# Tuning a nanobody against a DALR anticodon-binding domain

The surface covered by this nanobody was a largely helical face of the DALR anticodon-binding domain-containing protein from Oenococcus oeni, where nonpolar side chains lay among serines and charged residues. All structures and binding outcomes described here were predicted by computation, and none was measured.

Target sequence: TGVTFVDEEACPIVSRLSAYPEMIKRAWQLREPSIVAKYLLSLARDFNSYYAHTKILVNNEKMQSRLSLVQGVCSVLKSGLNLLGVSAPNQM

Starting nanobody: QVQLQESGGGLVQPGGSLRLSCAASGDIRSIFRMGWYRQSPGKQRELVATINILDLAFHVYSVKGRFTISRENAKNAWYLQMNSLKPEDTGVYYCHAEGMDGDESWGQGTQVTVSS

In silico complex, binder last:
Amino acid sequence: TGVTFVDEEACPIVSRLSAYPEMIKRAWQLREPSIVAKYLLSLARDFNSYYAHTKILVNNEKMQSRLSLVQGVCSVLKSGLNLLGVSAPNQM
Amino acid sequence: QVQLQESGGGLVQPGGSLRLSCAASGDIRSIFRMGWYRQSPGKQRELVATINILDLAFHVYSVKGRFTISRENAKNAWYLQMNSLKPEDTGVYYCHAEGMDGDESWGQGTQVTVSS
Repeated sequence: TGVTFVDEEACPIVSRLSAYPEMIKRAWQLREPSIVAKYLLSLARDFNSYYAHTKILVNNEKMQSRLSLVQGVCSVLKSGLNLLGVSAPNQM
Repeated sequence: QVQLQESGGGLVQPGGSLRLSCAASGDIRSIFRMGWYRQSPGKQRELVATINILDLAFHVYSVKGRFTISRENAKNAWYLQMNSLKPEDTGVYYCHAEGMDGDESWGQGTQVTVSS
């Protein structure tokens, strides 16, 4: 990934984000676009859990890493929805 | 479907080591994240370690430096090497697999007991 964290709560998201290209490859190989949709739902659930437990905008040594993670999540959600033929609004 | 079978649990003295193994069968091509959880008596099942298909591994703080998750793609297996075992590591250890689509599979569990 392009994001490195010391937060234990961020690890599930980092793990899922890192597998996005491989998920796309396997969805294509299996001819199952529903894999993309389910992956995006799982990512959204991971993020919602993280958001509920983490103060992302607290100015400390972890804030920049947390913002990068949020940007990565938003990027993947937008990319995945585009592949499914659904326009992503700016606010997600 | 993915089926998971653990092995390698047992009784060990404090400071000892065990190696847990998980063998996967079925529709294994959809697995993206593999892991180990444990459940002590009277407590909820808790994460111990995960590894994804890119070998990105994570270990919870309480086991970092003592436990190591690894995987062997050719055998569809992953492992938990447990060193410097403590009585608080006692519990039932479950292997876990999560698919690209978020579906989860669990093993039946293997007992690890750390006692003198």

Residues are numbered sequentially along each chain, not by an antibody scheme. In the starting model, CDR1 lay against the target's Pro12, Arg16, Ala19 and Arg26, CDR2 followed the target from Glu8 to Glu22, and CDR3 reached its Arg16, Met23, Arg26 and Lys38. Each round began from the current lead, the best design up to that point.

## Round 1: p.Arg33Lys

The binder was changed by p.Arg33Lys in CDR1, and predicted binding weakened. The arginine had hydrogen-bonded to the backbone of target Pro12, despite lying near the like charge of target Arg16. The lysine variant could not be placed reliably. Since lysine kept the charge, the guanidinium group's reach or bonding geometry may have mattered. The change was dropped.

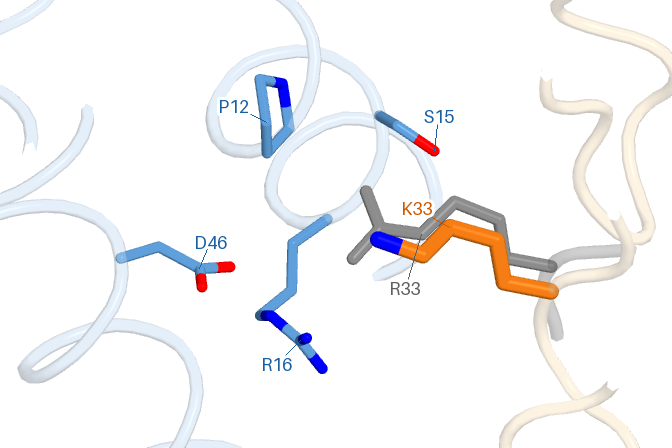
The p.Arg33Lys site, with the old side chain in gray, the new one in orange, and target Pro12, Ser15, Arg16 and Asp46 in blue. Dashes in these pictures mark polar contacts in a single prediction; some don't hold up in repeat predictions, and the text doesn't count them.

## Round 2: p.Phe32Gln

The p.Phe32Gln change compromised modelled affinity. This CDR1 phenylalanine had rested against target Arg16 and Ala19, and with glutamine no trustworthy binding arrangement emerged. A flexible amide was probably a poor substitute for a flat ring covering a methyl group and an arginine side chain. The binder kept Phe32.

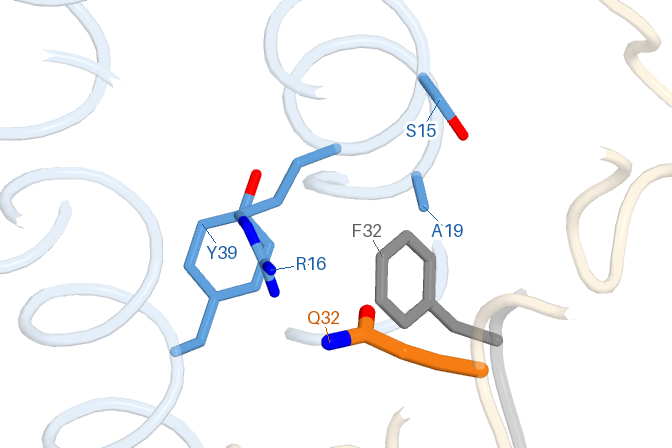
The p.Phe32Gln site beside target Ser15, Arg16, Ala19 and Tyr39.

## Round 3: p.Glu98Lys and p.Asp101Ser

Introduced together into CDR3, p.Glu98Lys and p.Asp101Ser impaired predicted binding. Binder Glu98 had formed a salt bridge with target Arg16, while binder Asp101 had leaned on target Lys38. The variant's position was uncertain. Turning an ion pair into two positive charges was a plausible cause, but the two effects could not be separated. Neither change was kept.

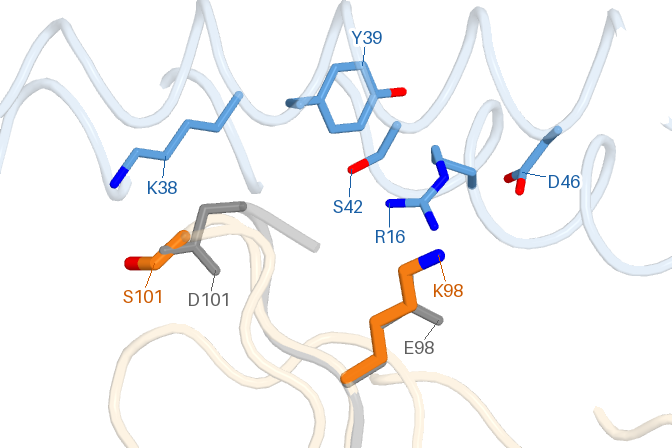
The p.Glu98Lys and p.Asp101Ser variant laid onto the earlier design's pose, with target Arg16, Lys38, Tyr39, Ser42 and Asp46.

## Round 4: p.Phe58Met and p.Gly99Lys

The binder received p.Phe58Met and p.Gly99Lys, and a loss of computed affinity followed. In CDR2, Phe58 had covered target Glu8 and Cys11, whereas Gly99 in CDR3 had no consistent partner. No convincing complex was obtained. Losing the ring, restricting the glycine's backbone or adding a charge could each have contributed, and both changes were discarded.

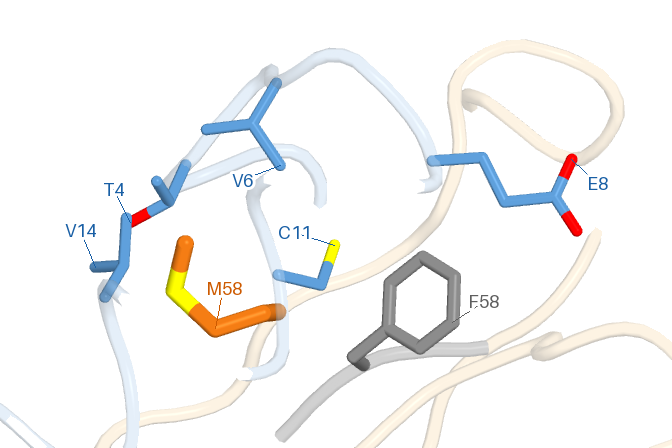
The p.Phe58Met site near target Glu8, Cys11 and Val14.

## Round 5: p.Phe32Tyr

The p.Phe32Tyr change lowered predicted affinity. Tyrosine preserved the ring that had lain on target Arg16 and Ala19, yet the variant found no well-defined position. Taken with the glutamine result, this suggested that the site disliked polar groups, although the hydroxyl might simply have lacked room. The starting design remained the current lead.

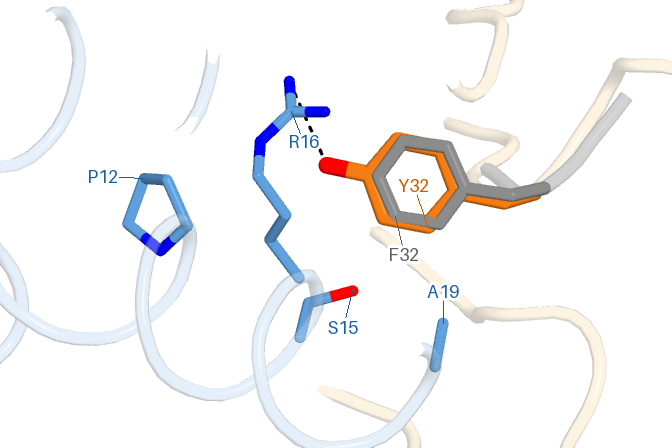
The p.Phe32Tyr site with target Pro12, Ser15, Arg16 and Ala19.

## Round 6: p.Asp101Arg

When introduced into CDR3, p.Asp101Arg improved predicted binding. The aspartate had touched target Lys38, whereas the arginine formed a salt bridge with Glu32 in a target loop. Its length and positive charge presumably made that partner available. Binder Phe32 also gained packing against target Tyr39, and the binder's framework Tyr61 against target Glu8. This variant became the current lead.

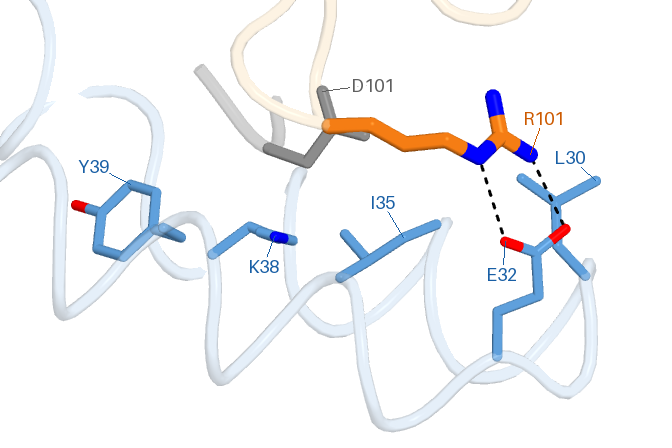
The p.Asp101Arg site among target Leu30, Glu32, Ile35, Lys38 and Tyr39.

## Round 7: p.Arg29Ser and p.Met100Phe

The current lead was changed by p.Arg29Ser and p.Met100Phe, and modelled binding strengthened. In CDR1, residue 29 kept its backbone hydrogen bond to target Arg26. In CDR3, methionine had been contacting target Arg26 and Ile35, and phenylalanine covered these plus target Met23. The ring may have filled that patch better, or serine may have relieved repulsion near the target arginine. This round could not distinguish the two, and both changes were carried forward.

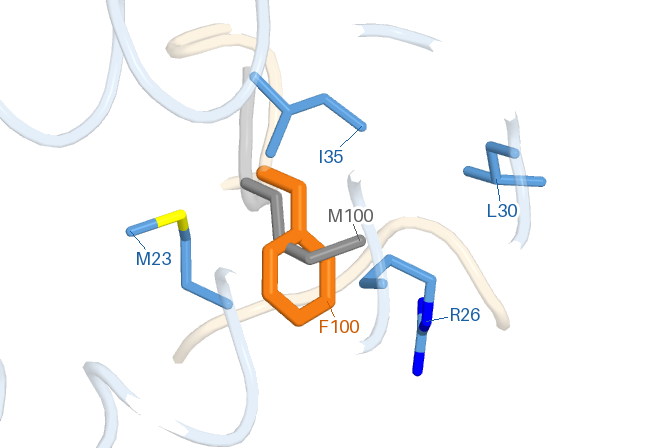
The p.Met100Phe site with target Met23, Arg26, Leu30 and Ile35.

## Round 8: p.Phe58Leu

The p.Phe58Leu change left predicted affinity about the same. Phenylalanine had been resting on target Cys11; leucine touched that residue along with target Val14 and Ser15, and binder Leu47 picked up target Pro12. The extra contacts brought no net benefit, but a branched hydrophobe apparently could stand in for the ring. The current lead retained Phe58.

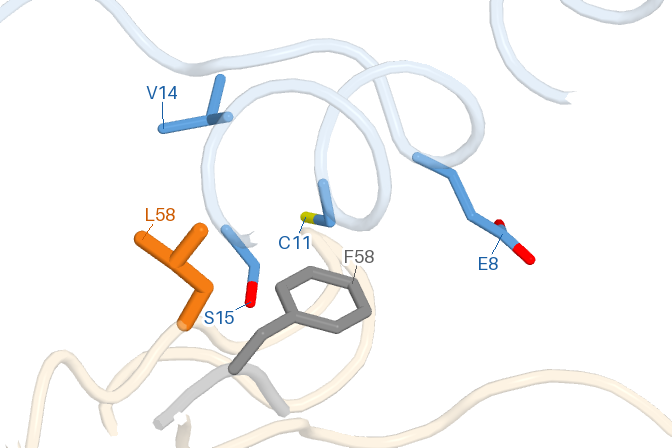
The p.Phe58Leu site beside target Glu8, Cys11, Val14 and Ser15.

## Round 9: p.Phe58Asn and p.Phe100Val

Made together, p.Phe58Asn and p.Phe100Val severely impaired computed binding. Binder Phe58 had contacted target Cys11, and binder Phe100 had spanned target Met23, Arg26 and Ile35. Without these rings, the model gave no dependable placement. One nonpolar contact had been made polar and the other shortened, so either or both could have been responsible. The pair was rejected.

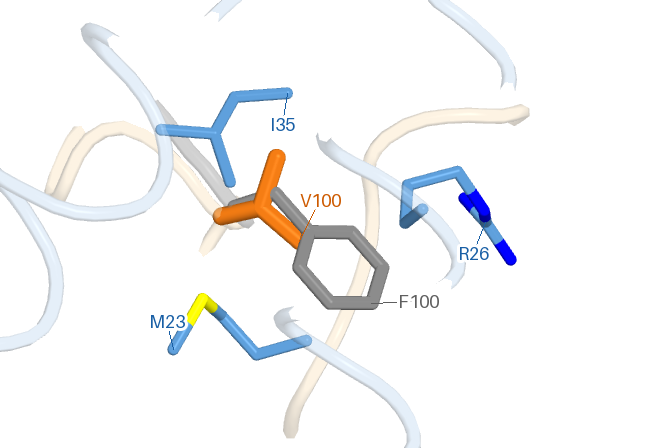
The p.Phe100Val change superimposed on the earlier design's pose, with target Met23, Arg26 and Ile35.

## Round 10: p.Arg101Tyr

The binder was changed by p.Arg101Tyr, and predicted binding fell sharply. The salt bridge to target Glu32 gave way to a hydrogen bond with the same residue and packing against target Ile35. A neutral hydroxyl seemed a poor replacement for a positive charge at this carboxylate, though the contacts did not fully explain so large a loss. Arg101 stayed in the binder.

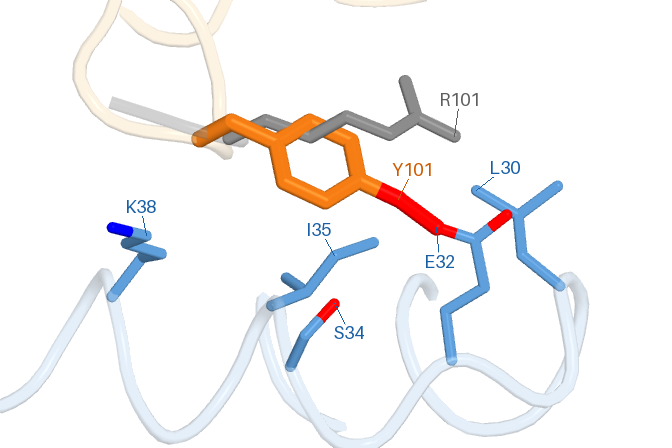
The p.Arg101Tyr site near target Leu30, Glu32, Ser34, Ile35 and Lys38.

## Round 11: p.Phe58Glu

The p.Phe58Glu change greatly compromised expected affinity. It replaced the ring on target Cys11 with a carboxylate, and the variant could not be positioned with any certainty. Because leucine had been tolerated, the likely problem was the cost of burying a charge, perhaps compounded by repulsion from target Glu8. The change was not kept.

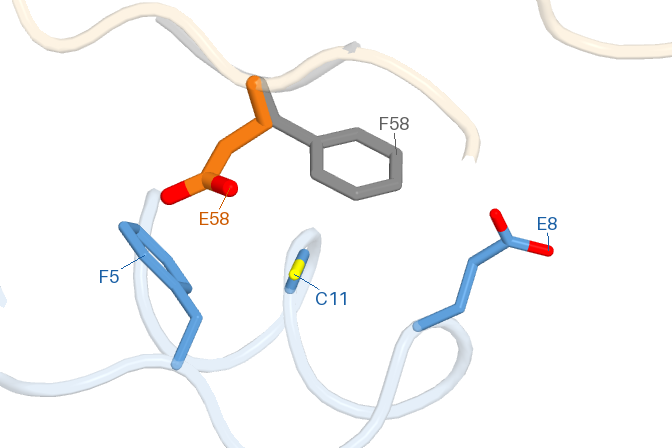
The p.Phe58Glu variant laid over the earlier design's pose, with target Phe5, Glu8 and Cys11.

## Round 12: p.Leu54Ile

When introduced into CDR2, p.Leu54Ile improved modelled binding. In the current lead, leucine had sat on target Ala19. Isoleucine lay instead against target Ser18 and Glu22, while the neighbouring binder Ile53 took up the alanine. The two side chains are isomers, so the gain probably came from shape, with branching nearer the backbone letting the loop fit the helix better. This became the current lead.

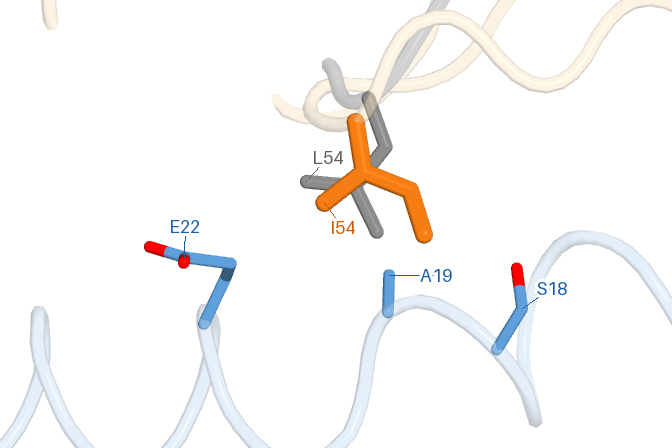
The p.Leu54Ile site with target Ser18, Ala19 and Glu22.

## Round 13: p.Glu98Asp

The binder received p.Glu98Asp, and weaker predicted binding followed. Glutamate had paired with target Arg16, but aspartate held no lasting contact. Binder Phe32 also lost target Tyr39, binder Asn52 lost a hydrogen bond to target Ser15, and binder Ile53 left target Ala19. Being one methylene shorter, aspartate apparently offered the same charge without enough reach. Glutamate was retained.

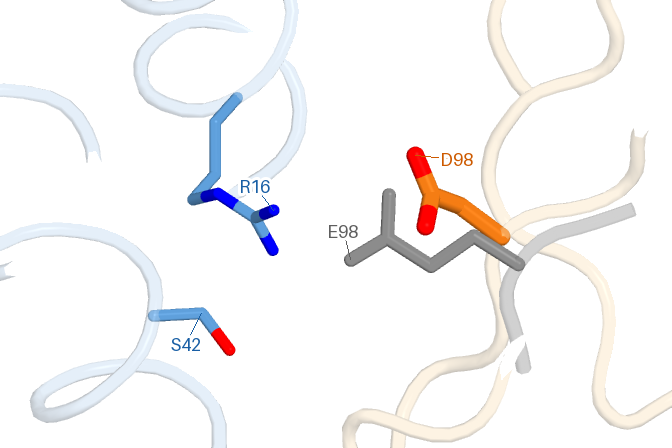
The p.Glu98Asp site beside target Arg16 and Ser42.

## Round 14: p.Ile54Leu and p.Arg101Asp

The paired reversions p.Ile54Leu and p.Arg101Asp reduced computed affinity. Leucine kept target Ser18 but lost Glu22, and aspartate traded the salt bridge with target Glu32 for contact with target Lys38. Elsewhere, packing on the target's Ala19, Ile35 and Tyr39 was lost, and new contacts with its Val14, Ser15 and Arg26 evidently did not compensate. The result agreed with the earlier single changes, and neither reversion was adopted.

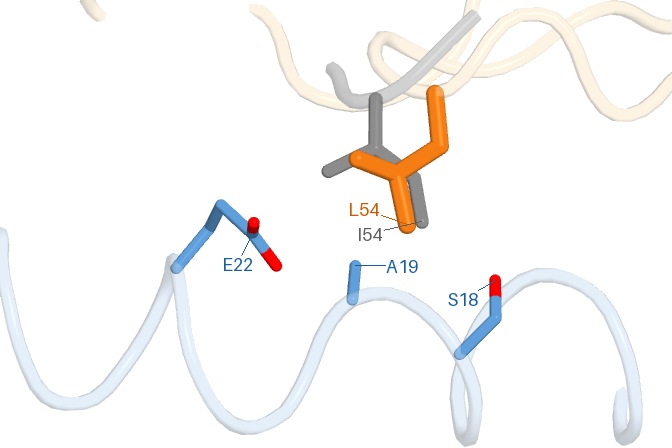
The p.Ile54Leu site with target Ser18, Ala19 and Glu22.

## Round 15: p.Phe100Tyr

Placed in the current lead, p.Phe100Tyr had no appreciable effect on predicted binding. Both rings covered target Met23, Arg26 and Ile35, and binder Ser29 gained a hydrogen bond to target Arg26. Unlike binder position 32, this site accommodated a hydroxyl, possibly because it could face solvent. Phenylalanine stayed.

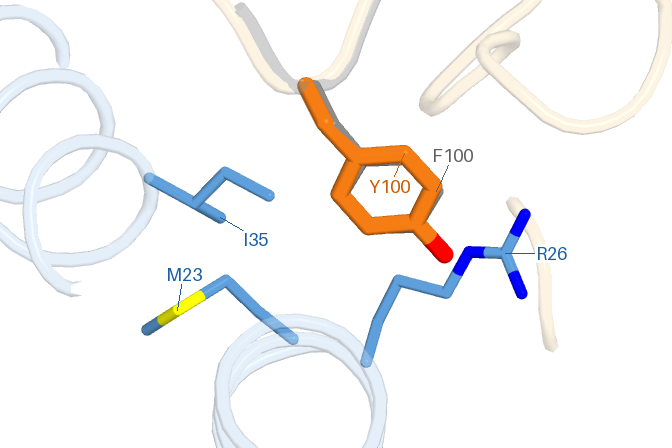
The p.Phe100Tyr site against target Met23, Arg26 and Ile35.

## Round 16: p.Phe100Met

The binder was changed by p.Phe100Met, with no net effect on modelled affinity. Methionine held target Arg26 and Ile35 but not Met23. Binder Ile53 gained contact with target Arg26, while binder Ser29 lost its backbone bond there. The ring thus looked dispensable, hinting that p.Arg29Ser had contributed in round 7, although that change was never tested alone. The current lead was unchanged.

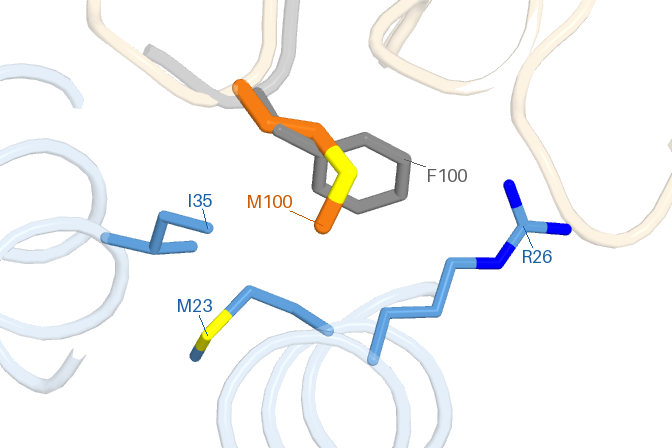
The p.Phe100Met site with target Met23, Arg26 and Ile35.

## Round 17: p.Ser30Asn

The p.Ser30Asn change spared predicted affinity. This CDR1 serine had only grazed target Arg26, and asparagine had no persistent partner. Binder Ile54 lost its contact with target Glu22 at no evident cost. The changed position seemed peripheral to the interface, and serine was kept.

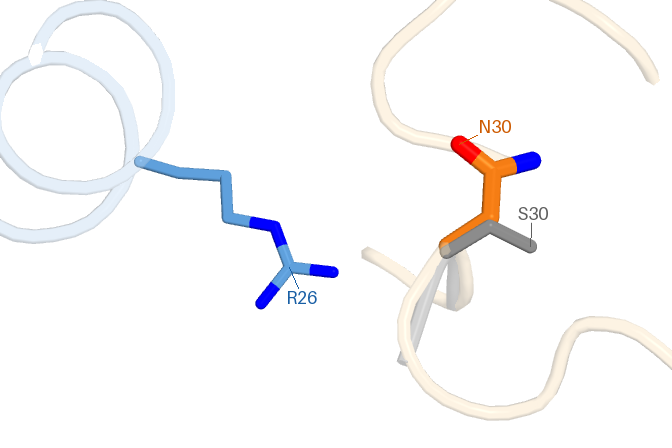
The p.Ser30Asn site near target Arg26.

## Round 18: p.Arg101Asp

Introduced alone, p.Arg101Asp impaired predicted binding. The salt bridge to target Glu32 disappeared, and aspartate merely brushed target Lys38. The binder's Phe32, Ile53 and Phe100 lost target Tyr39, Ala19 and Ile35, respectively, although new contacts formed with target Ser15 and Arg26. The same losses had appeared in round 14, suggesting that the arginine helped seat all three loops. The reversion was discarded.

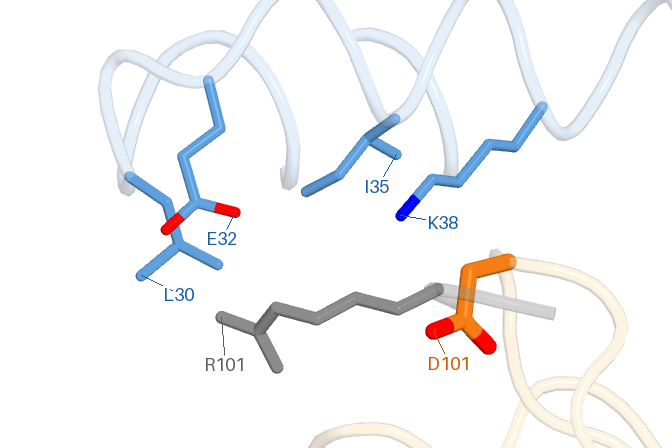
The p.Arg101Asp site among target Leu30, Glu32, Ile35 and Lys38.

## The design with p.Arg29Ser, p.Leu54Ile, p.Met100Phe and p.Asp101Arg

The best design overall was the one reached in round 12. It was predicted to bind far better than the starting nanobody, and its interface was modelled with confidence.

Final sequence: QVQLQESGGGLVQPGGSLRLSCAASGDISSIFRMGWYRQSPGKQRELVATINIIDLAFHVYSVKGRFTISRENAKNAWYLQMNSLKPEDTGVYYCHAEGFRGDESWGQGTQVTVSS

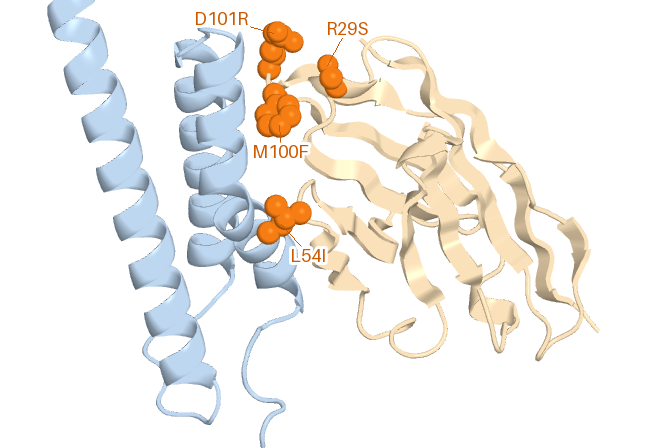
The whole final complex, with the target in pale blue, the binder in pale orange and the side chains that differ from the start as orange spheres.

## What this target wants from a binder

The predictions favored two long, charged side chains in CDR3: glutamate at binder position 98 for target Arg16, and arginine at 101 for target Glu32. Between them, binder position 100 accepted phenylalanine, tyrosine or methionine over target Arg26 and Ile35.

In the other binder loops, they favored phenylalanine at 32, isoleucine over leucine at 54, and a hydrophobe such as phenylalanine or leucine at 58 beside target Cys11. Binder Arg33 supplied hydrogen bonds to target Pro12 and Ser15. Binder Asn52 bonded to target Ser15 and Ser18, binder Ile53 covered target Ala19 and Glu22, and the binder's framework Val60 and Tyr61 met target Glu8, but these four were never varied.

By these predictions, the binder changes to avoid were glutamate at 58 and tyrosine at 101 above all, followed by aspartate at 98 or 101, lysine at 33, and glutamine or tyrosine at 32. Even conservative changes shifted modelled binding, so length and branching deserved as much attention as charge.